The target is a bacterial DUF3223 domain-containing protein, or possibly one domain of it. The site combines a helical surface, bearing a glutamate and two histidines, with neighbouring loops that present proline, glycine and isoleucine.

Target sequence: MPAKPVEIGSLSFARKGDANDFFRDMLYKYELGDKVTSKDAEILTHLMHMHPEATEKIGPGIESFSVRTADYGTRCFWVNRVDGTTEKFSFRACY

The binder is a nanobody, with this starting sequence: EVQLVESGGGLVQPGGSLRLSCTTSTSIARIKAMGWYRQAPGKQRELVASIFRSGQLFYADSMKGRFTISRDNARNTVFLEMNNLTTEDTAVYYCNAWLRGGDDRLYFYWGQGTQVTVSS

A model of the two together, with the target as the first chain:
Amino acid sequence: MPAKPVEIGSLSFARKGDANDFFRDMLYKYELGDKVTSKDAEILTHLMHMHPEATEKIGPGIESFSVRTADYGTRCFWVNRVDGTTEKFSFRACY
Amino acid sequence: EVQLVESGGGLVQPGGSLRLSCTTSTSIARIKAMGWYRQAPGKQRELVASIFRSGQLFYADSMKGRFTISRDNARNTVFLEMNNLTTEDTAVYYCNAWLRGGDDRLYFYWGQGTQVTVSS
Repeated sequence: MPAKPVEIGSLSFARKGDANDFFRDMLYKYELGDKVTSKDAEILTHLMHMHPEATEKIGPGIESFSVRTADYGTRCFWVNRVDGTTEKFSFRACY
Repeated sequence: EVQLVESGGGLVQPGGSLRLSCTTSTSIARIKAMGWYRQAPGKQRELVASIFRSGQLFYADSMKGRFTISRDNARNTVFLEMNNLTTEDTAVYYCNAWLRGGDDRLYFYWGQGTQVTVSS
């Protein structure tokens, strides 16, 4: 059976593995502590709204995204909120 | 700079309905997503619903089935239809929009808010 496509904003991936590769590549093109570019932030905004805990992660509103470490030194996207707080999220959880 | 003007708030009895409107000063075709947040007294502002240019919709779990977000591109307006309101829906409701600017920057805009009060 063909895999269901993963659609994120205007992006479409034939399967989850393709989306995983895309976001892993996005994640690793930044240095730790970098804010992501506005183009990537647009994609991550669509992705963030697909997270099962989207309302909790978004909180009072999205301001930007960064690449930072998470538990045990893993590289992760972080949402920077309008109130100055931050929170990590897994791109794999969003699809 | 984009301006967002909310309207349609007011006083309503529990079980009642309201329709909020948010009009933008720019063409809605340039806006990637619009949404509604709310802030109740003593609470943090929280996302209620979003509508993306692609047609993708998002609703917070507590609002599913009661609230409907929609848009009218010709009038540069996004609506929030709120049904079966309870006193816990009392809040200031804020319109939000975001765009990608011509300078490849992402811009987020907020309205001044409209008060919704649900009281018996």

Every structure and binding outcome here is computed, and none is measured. Residues are numbered sequentially along each chain, not by an antibody scheme. Each mutant is compared with the parent sequence, meaning the best design so far, and its replacements are dropped unless it becomes the new parent.

In the starting model, the binder's CDR loops cover the target's helical surface, while its framework residues Tyr37, Gln44 and Arg45 gather around target Pro60.

Binder Lys32, in CDR1, lies against target Glu42 and forms a salt bridge with it. What does K32Y do?

Prediction: The mutant is far less likely to bind, by the model, and has no reliable placement on the target. Tyrosine is bulky and neutral, so losing the charge pair with Glu42 may be part of the cause.

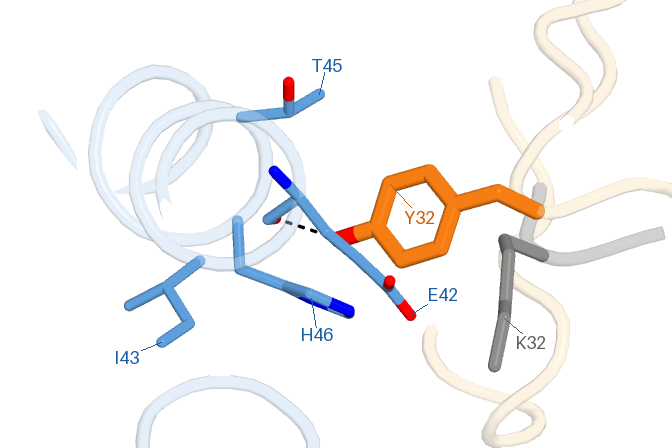
K32Y near target Glu42, Thr45 and His46, with the old side chain gray, the new one orange and the target's residues blue. Only one of the repeated predictions is pictured each time, with dashes for its possible hydrogen bonds; some don't hold up in repeat predictions, and the text doesn't count them.

In the binder's CDR3, Trp98 covers target Glu42, Thr45 and His46, and Leu106 touches target Ser38 and Ala41. How does W98N+L106K fare?

Prediction: This is a large predicted loss, with no trustworthy complex to inspect. Both replacements trade nonpolar surface for polar groups, which probably weakens packing along the helix, but their effects cannot be separated.

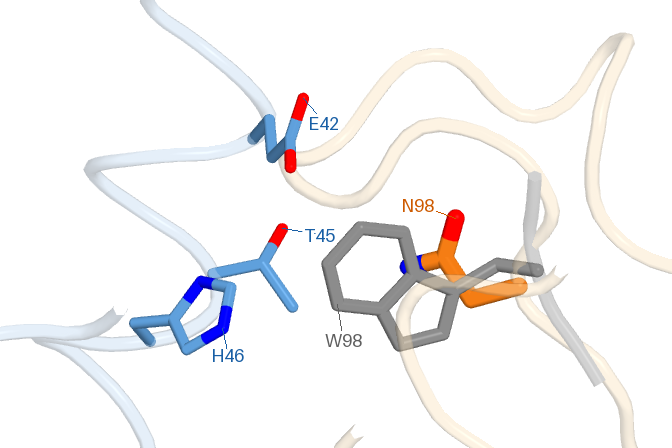
W98N, laid onto the parent's pose, with target Glu42, Thr45 and His46.

Binder Phe52, in CDR2, rests against target His46 and His49. What follows from F52L?

Prediction: The mutant is predicted to bind much more weakly, and its position is uncertain. Leucine remains hydrophobic, which suggests that the histidines favor the size and flat face of an aromatic ring.

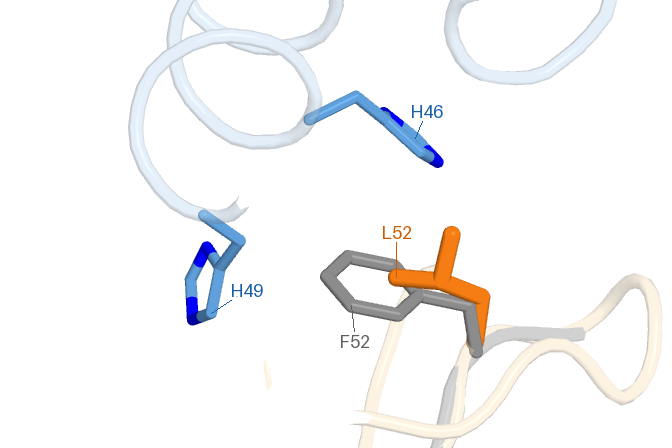
F52L, superimposed on the parent's pose, with target His46 and His49.

Binder Lys32 pairs with target Glu42, while binder Leu106 meets target Ser38 and Ala41. What is the effect of K32Y+L106F?

Prediction: The pair is far inferior by the score and yields no dependable pose. K32Y alone already causes a large loss, so this shows only that phenylalanine at 106 does not rescue it.

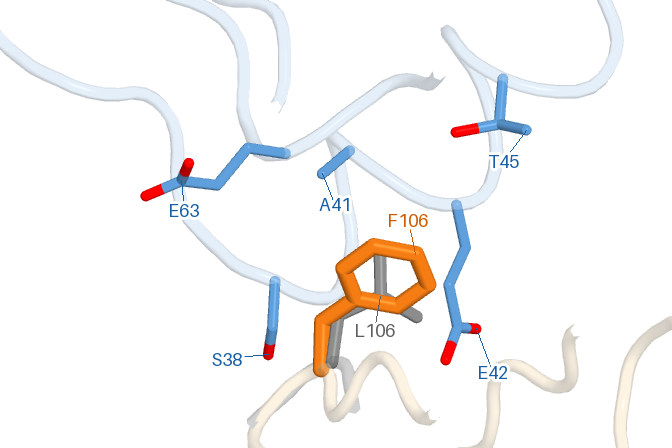
L106F with target Ser38, Ala41, Glu42, Thr45 and Glu63.

Binder Phe108, in CDR3, sits against Ile62 in a target loop. How does F108P compare with the parent sequence?

Prediction: It is predicted to bind far worse, and the model cannot place it with confidence. Proline removes the aromatic ring and constrains the backbone, and either change could disturb the contact with Ile62.

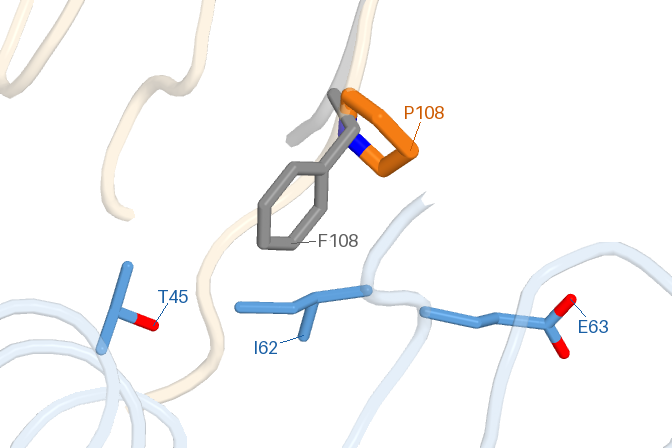
F108P, overlaid on the parent's pose, with target Thr45, Ile62 and Glu63.

Methionine is a flexible, nonpolar side chain. What happens when F52M puts it where binder Phe52 meets target His46 and His49?

Prediction: A large predicted loss follows, with no settled binding geometry. As with leucine, hydrophobic character alone seems insufficient beside these histidine rings.

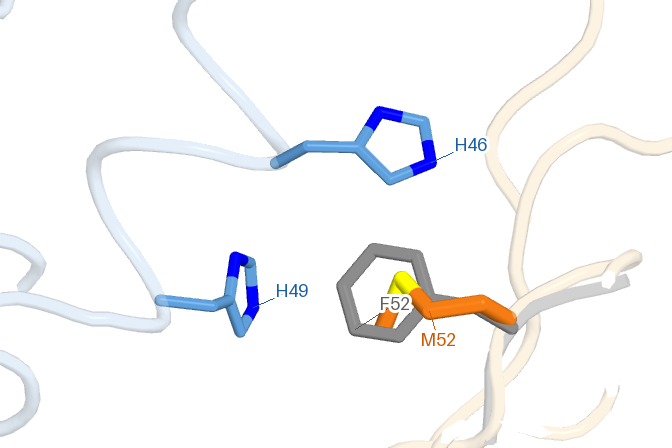
F52M, laid onto the parent's pose, with target His46 and His49.

Binder Ser50, in CDR2, only grazes target His49. What does S50H change?

Prediction: The mutant is predicted to bind more weakly. Binder His50 packs against target His49 and hydrogen-bonds to it, and binder Phe52 gains contact with target Thr45, but binder Phe58 loses target Thr55. The larger side chain may displace its neighbours, at a cost the new hydrogen bond does not repay.

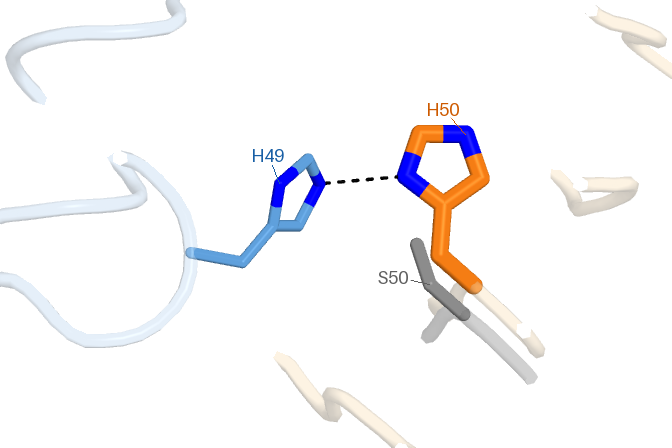
S50H beside target His49.

Binder Phe58, in CDR2, contacts target His49, Ala54 and Thr55, and binder Leu106 contacts target Ser38 and Ala41. How does F58L+L106I fare?

Prediction: By the model, this mutant is much less likely to bind, and no convincing complex emerges. The lost ring at 58 or the branching close to the backbone at 106 could each spoil the fit, but neither replacement is tested alone.

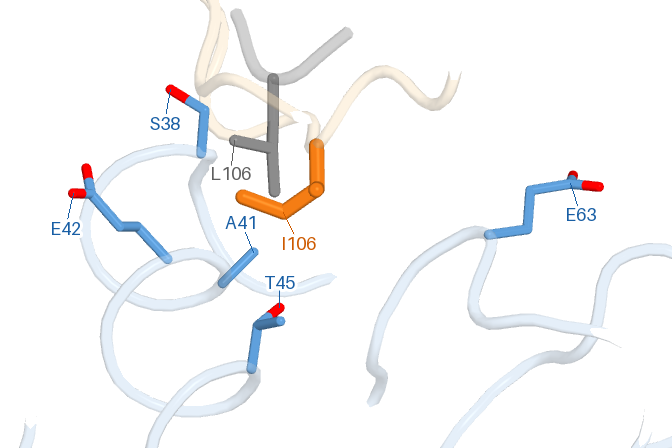
L106I, superimposed on the parent's pose, with target Ser38, Ala41 and Glu42.

What does F108S do at the position where binder Phe108 meets target Ile62?

Prediction: Binding is predicted to be much weaker, and the pose is unresolved. Serine lacks proline's backbone constraint, so the missing nonpolar ring becomes the likelier explanation for both results.

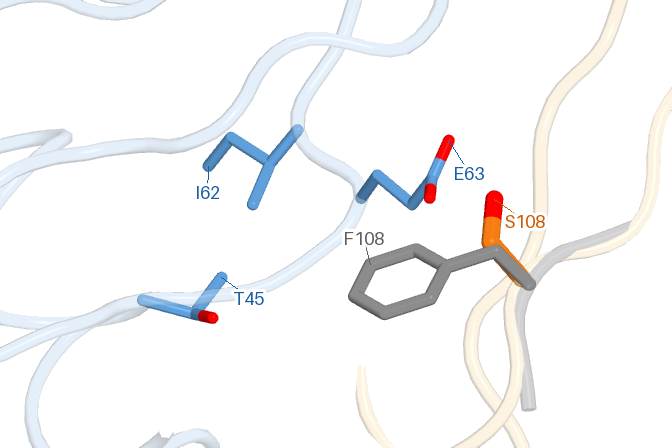
F108S, overlaid on the parent's pose, with target Thr45, Ile62 and Glu63.

Valine is branched and hydrophobic, like the target Ile62 that binder Phe108 touches. What is the result of F108V?

Prediction: This mutant is also far inferior by the score, without a reliable pose. Valine is probably too short to fill the space the ring occupies.

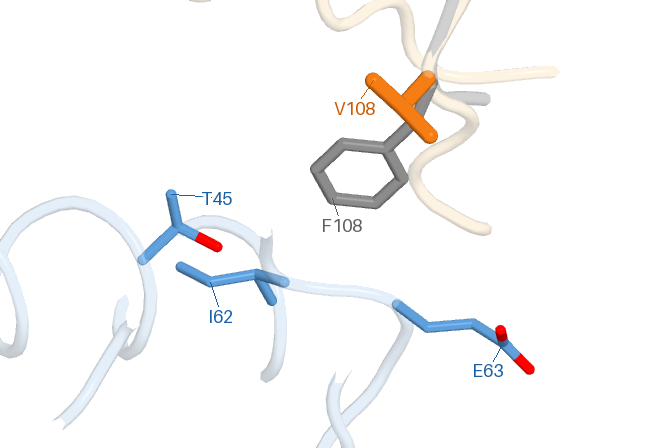
F108V, laid onto the parent's pose, with target Thr45, Ile62 and Glu63.

Binder Phe52 touches target His46 and His49, and binder Phe58 touches target His49, Ala54 and Thr55. What comes of F52R+F58L?

Prediction: The predicted loss is large, and the binder's placement is uncertain. Removing both rings around His49 plausibly takes away important packing, though the share due to arginine's charge or to either position is unknown.

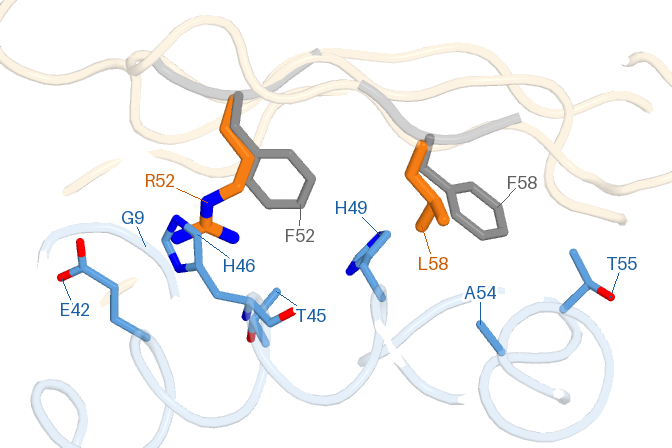
F52R+F58L, superimposed on the parent's pose, with target His46, His49, Ala54 and Thr55.

Binder Gln56, in CDR2, makes only glancing contact with target Gly9, His46, His49 and Met50. How does Q56E fare?

Prediction: The mutant is predicted to bind more tightly and becomes the parent sequence. Glu56 has no persistent target contact in this model, so contacts do not explain the gain. One possibility is that a negative charge suits the nearby histidines.

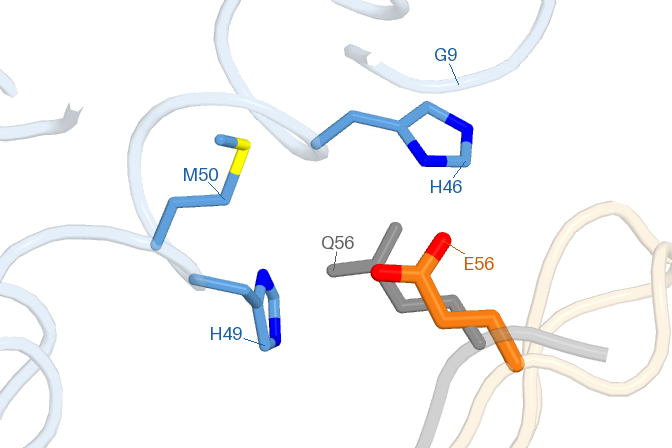
Q56E with target Gly9, His46, His49 and Met50.

In this parent, binder Phe108 lies against target Ile62 and Glu63. What does F108Y do?

Prediction: It is predicted to bind worse, although Tyr108 touches the same residues. The ring appears to preserve the pose, while the added hydroxyl may be costly to shield from water. The contacts alone do not reveal the cause.

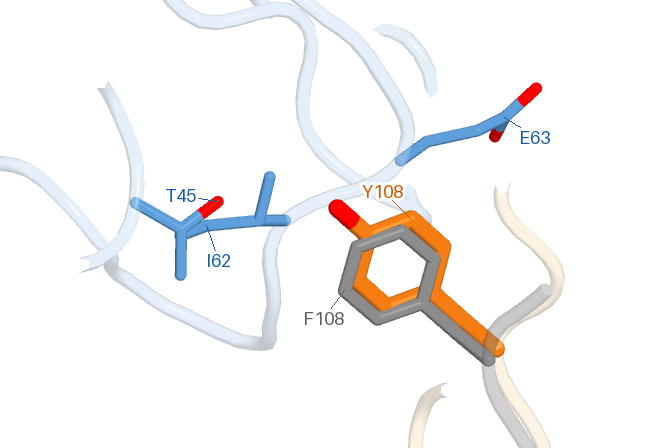
F108Y with target Thr45, Ile62 and Glu63.

In CDR3, binder Trp98 now contacts target Glu42 and Thr45, and binder Arg105 just brushes target Ser38. What is the effect of W98F+R105D?

Prediction: This is a predicted gain, and both replacements join Q56E in the parent sequence. Phe98 keeps contact with Glu42 but not Thr45, and Asp105 has no stable partner. Binder Ser50 gains a hydrogen bond to target His49, while binder Lys32 loses its salt bridge. A smaller ring or the reversed charge may let the loops settle differently, but neither can be credited alone.

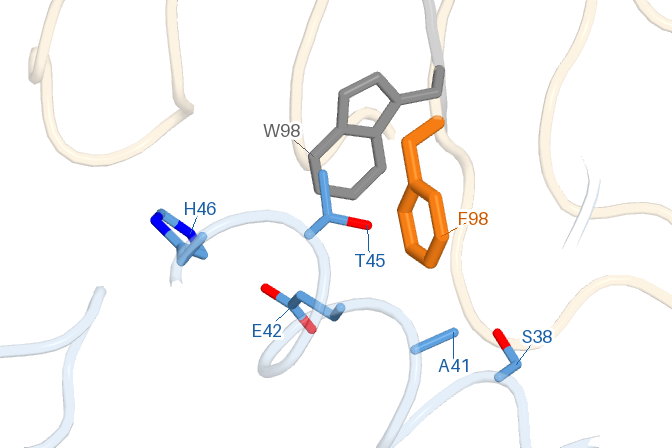
W98F with target Ala41, Glu42, Thr45 and His46.

Binder Lys32 now touches target Glu42 without a salt bridge. How does K32Y fare in this setting?

Prediction: The mutant is less likely to bind, by the model. Tyr32 contacts target Glu42 and His46 and hydrogen-bonds to the latter, while binder Arg100 loses contact with target Lys39. Lysine is preferred in both backgrounds, perhaps because its charge complements Glu42 even without a close pairing.

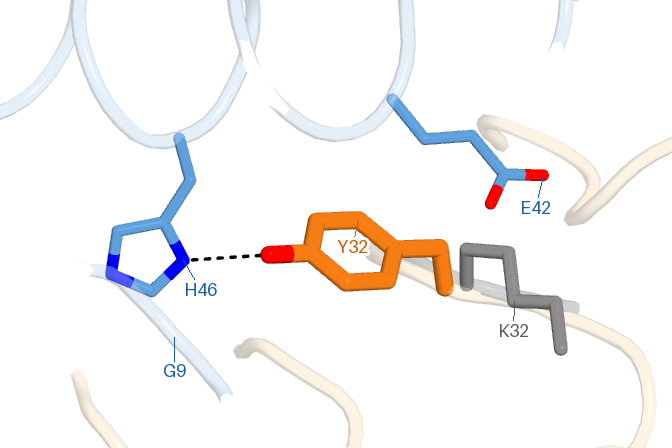
K32Y with target Gly9, Glu42 and His46.

Binder Ala33, in CDR1, has no consistent contact with the target. What follows from A33L?

Prediction: The mutant is superior by the score, so A33L enters the parent sequence. Leu33 only skims target Thr45 and His49. Elsewhere, binder Lys32 regains its salt bridge to target Glu42, and binder Asp105 and the Leu106 backbone form hydrogen bonds to target Ser38. Binder Arg100 gives up its contacts with target Ser38, Lys39 and Glu42. The benefit may be indirect, with the added bulk repositioning neighbouring loops.

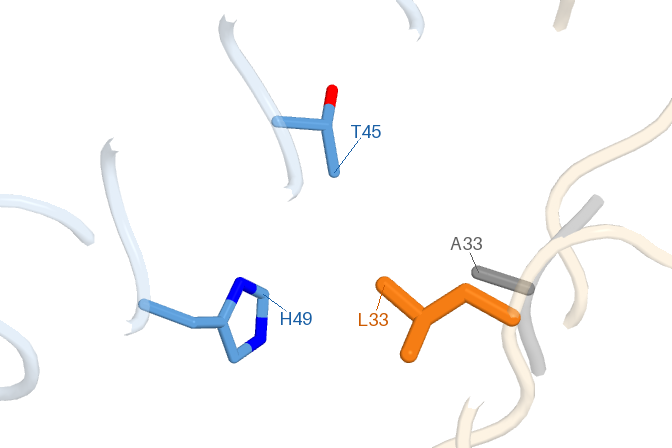
A33L with target Thr45 and His49.

Binder Leu106 now rests on target Ser38 and Glu42, with a backbone hydrogen bond to Ser38. What does L106F do by itself?

Prediction: It is predicted to bind more weakly. Phe106 spreads over target Thr37, Ser38, Ala41 and Ser64, and binder Arg100 returns to the helix. However, the hydrogen bonds from binder positions 105 and 106 to Ser38 disappear. So do the parent's hydrogen bond from binder Glu56 to target His46 and its contact between binder Phe98 and target Thr45. The ring probably shifts CDR3 out of a better arrangement.

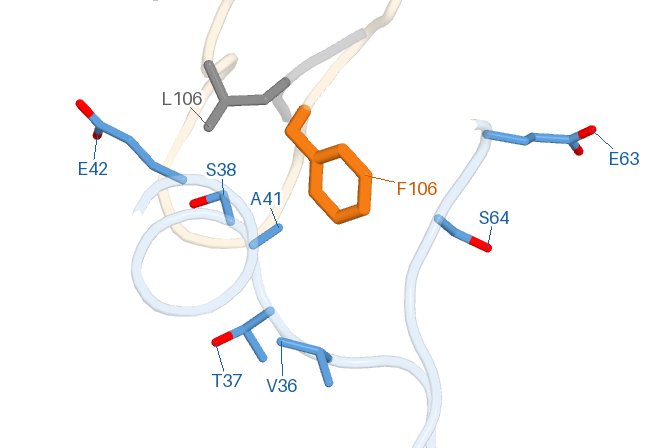
L106F with target Thr37, Ser38, Ala41, Glu42 and Ser64.

Binder Phe52 still lies against target His46 and His49, now in a parent carrying Leu33 and Glu56. How does F52L fare here?

Prediction: The mutant is predicted to bind far worse. Leu52 retains His46 but loses His49. Hydrogen bonds from binder Glu56 to target His46 and from binder Arg45 to the target Pro60 backbone vanish, as does binder Phe98's contact with target Thr45. Binder Arg100 gains a salt bridge to target Glu42 and binder Phe108 reaches target Glu63, without making up the difference. The ring at 52 seems to help seat the wider interface.

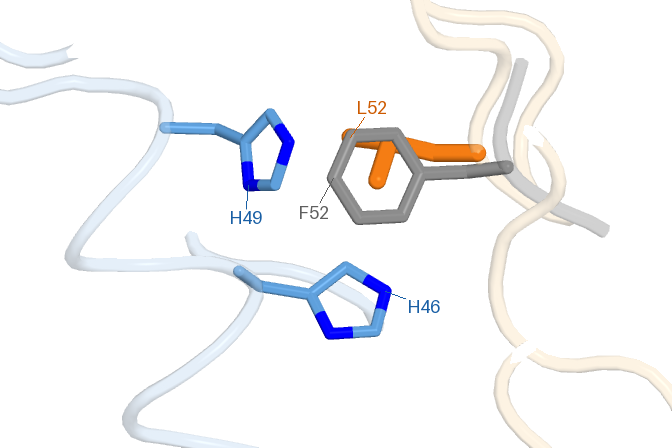
F52L with target His46 and His49.

The best design overall is A33L+Q56E+W98F+R105D. It is predicted to bind far better than the starting nanobody, and its interface is modelled with confidence.

Final sequence: EVQLVESGGGLVQPGGSLRLSCTTSTSIARIKLMGWYRQAPGKQRELVASIFRSGELFYADSMKGRFTISRDNARNTVFLEMNNLTTEDTAVYYCNAFLRGGDDDLYFYWGQGTQVTVSS

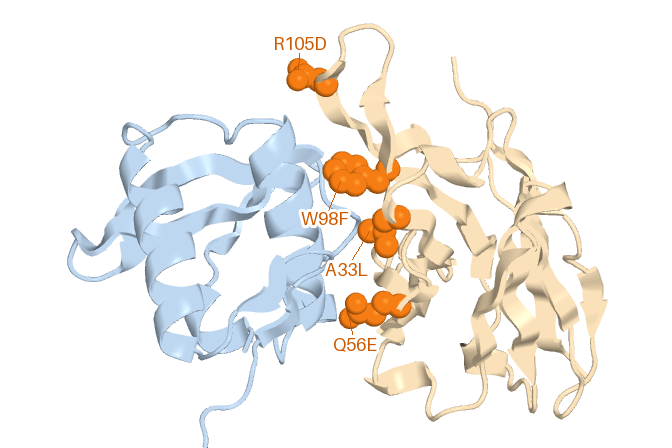
The final complex, with the target pale blue, the binder pale orange and the side chains changed by A33L+Q56E+W98F+R105D as orange spheres.

The predictions favor a binder with phenylalanine at 52, against target His46 and His49, and at 108, against target Ile62. Around the histidines they favor a small serine at 50, glutamate at 56 and leucine at 33. Binder Phe58 extends this patch to target Ala54 and Thr55, though its importance is never isolated.

Along the helix, the preferred binder offers Lys32 to target Glu42, Phe98 to target Glu42 and Thr45, and Asp105 and Leu106 to target Ser38. Phe98 and Asp105 are supported only as a pair. Binder framework residues Tyr37, Gln44, Arg45 and Trp110 cover the target loops around Pro60, Gly61, Val82 and Asp83, but no mutant tests them.

The predictions argue against giving up the ring at 52 or 108, even for another hydrophobic side chain, and against tyrosine at 32 or 108, histidine at 50 and phenylalanine at 106. Several of these replacements add contacts and still bring a predicted loss, so each new contact has to be weighed against what it displaces elsewhere.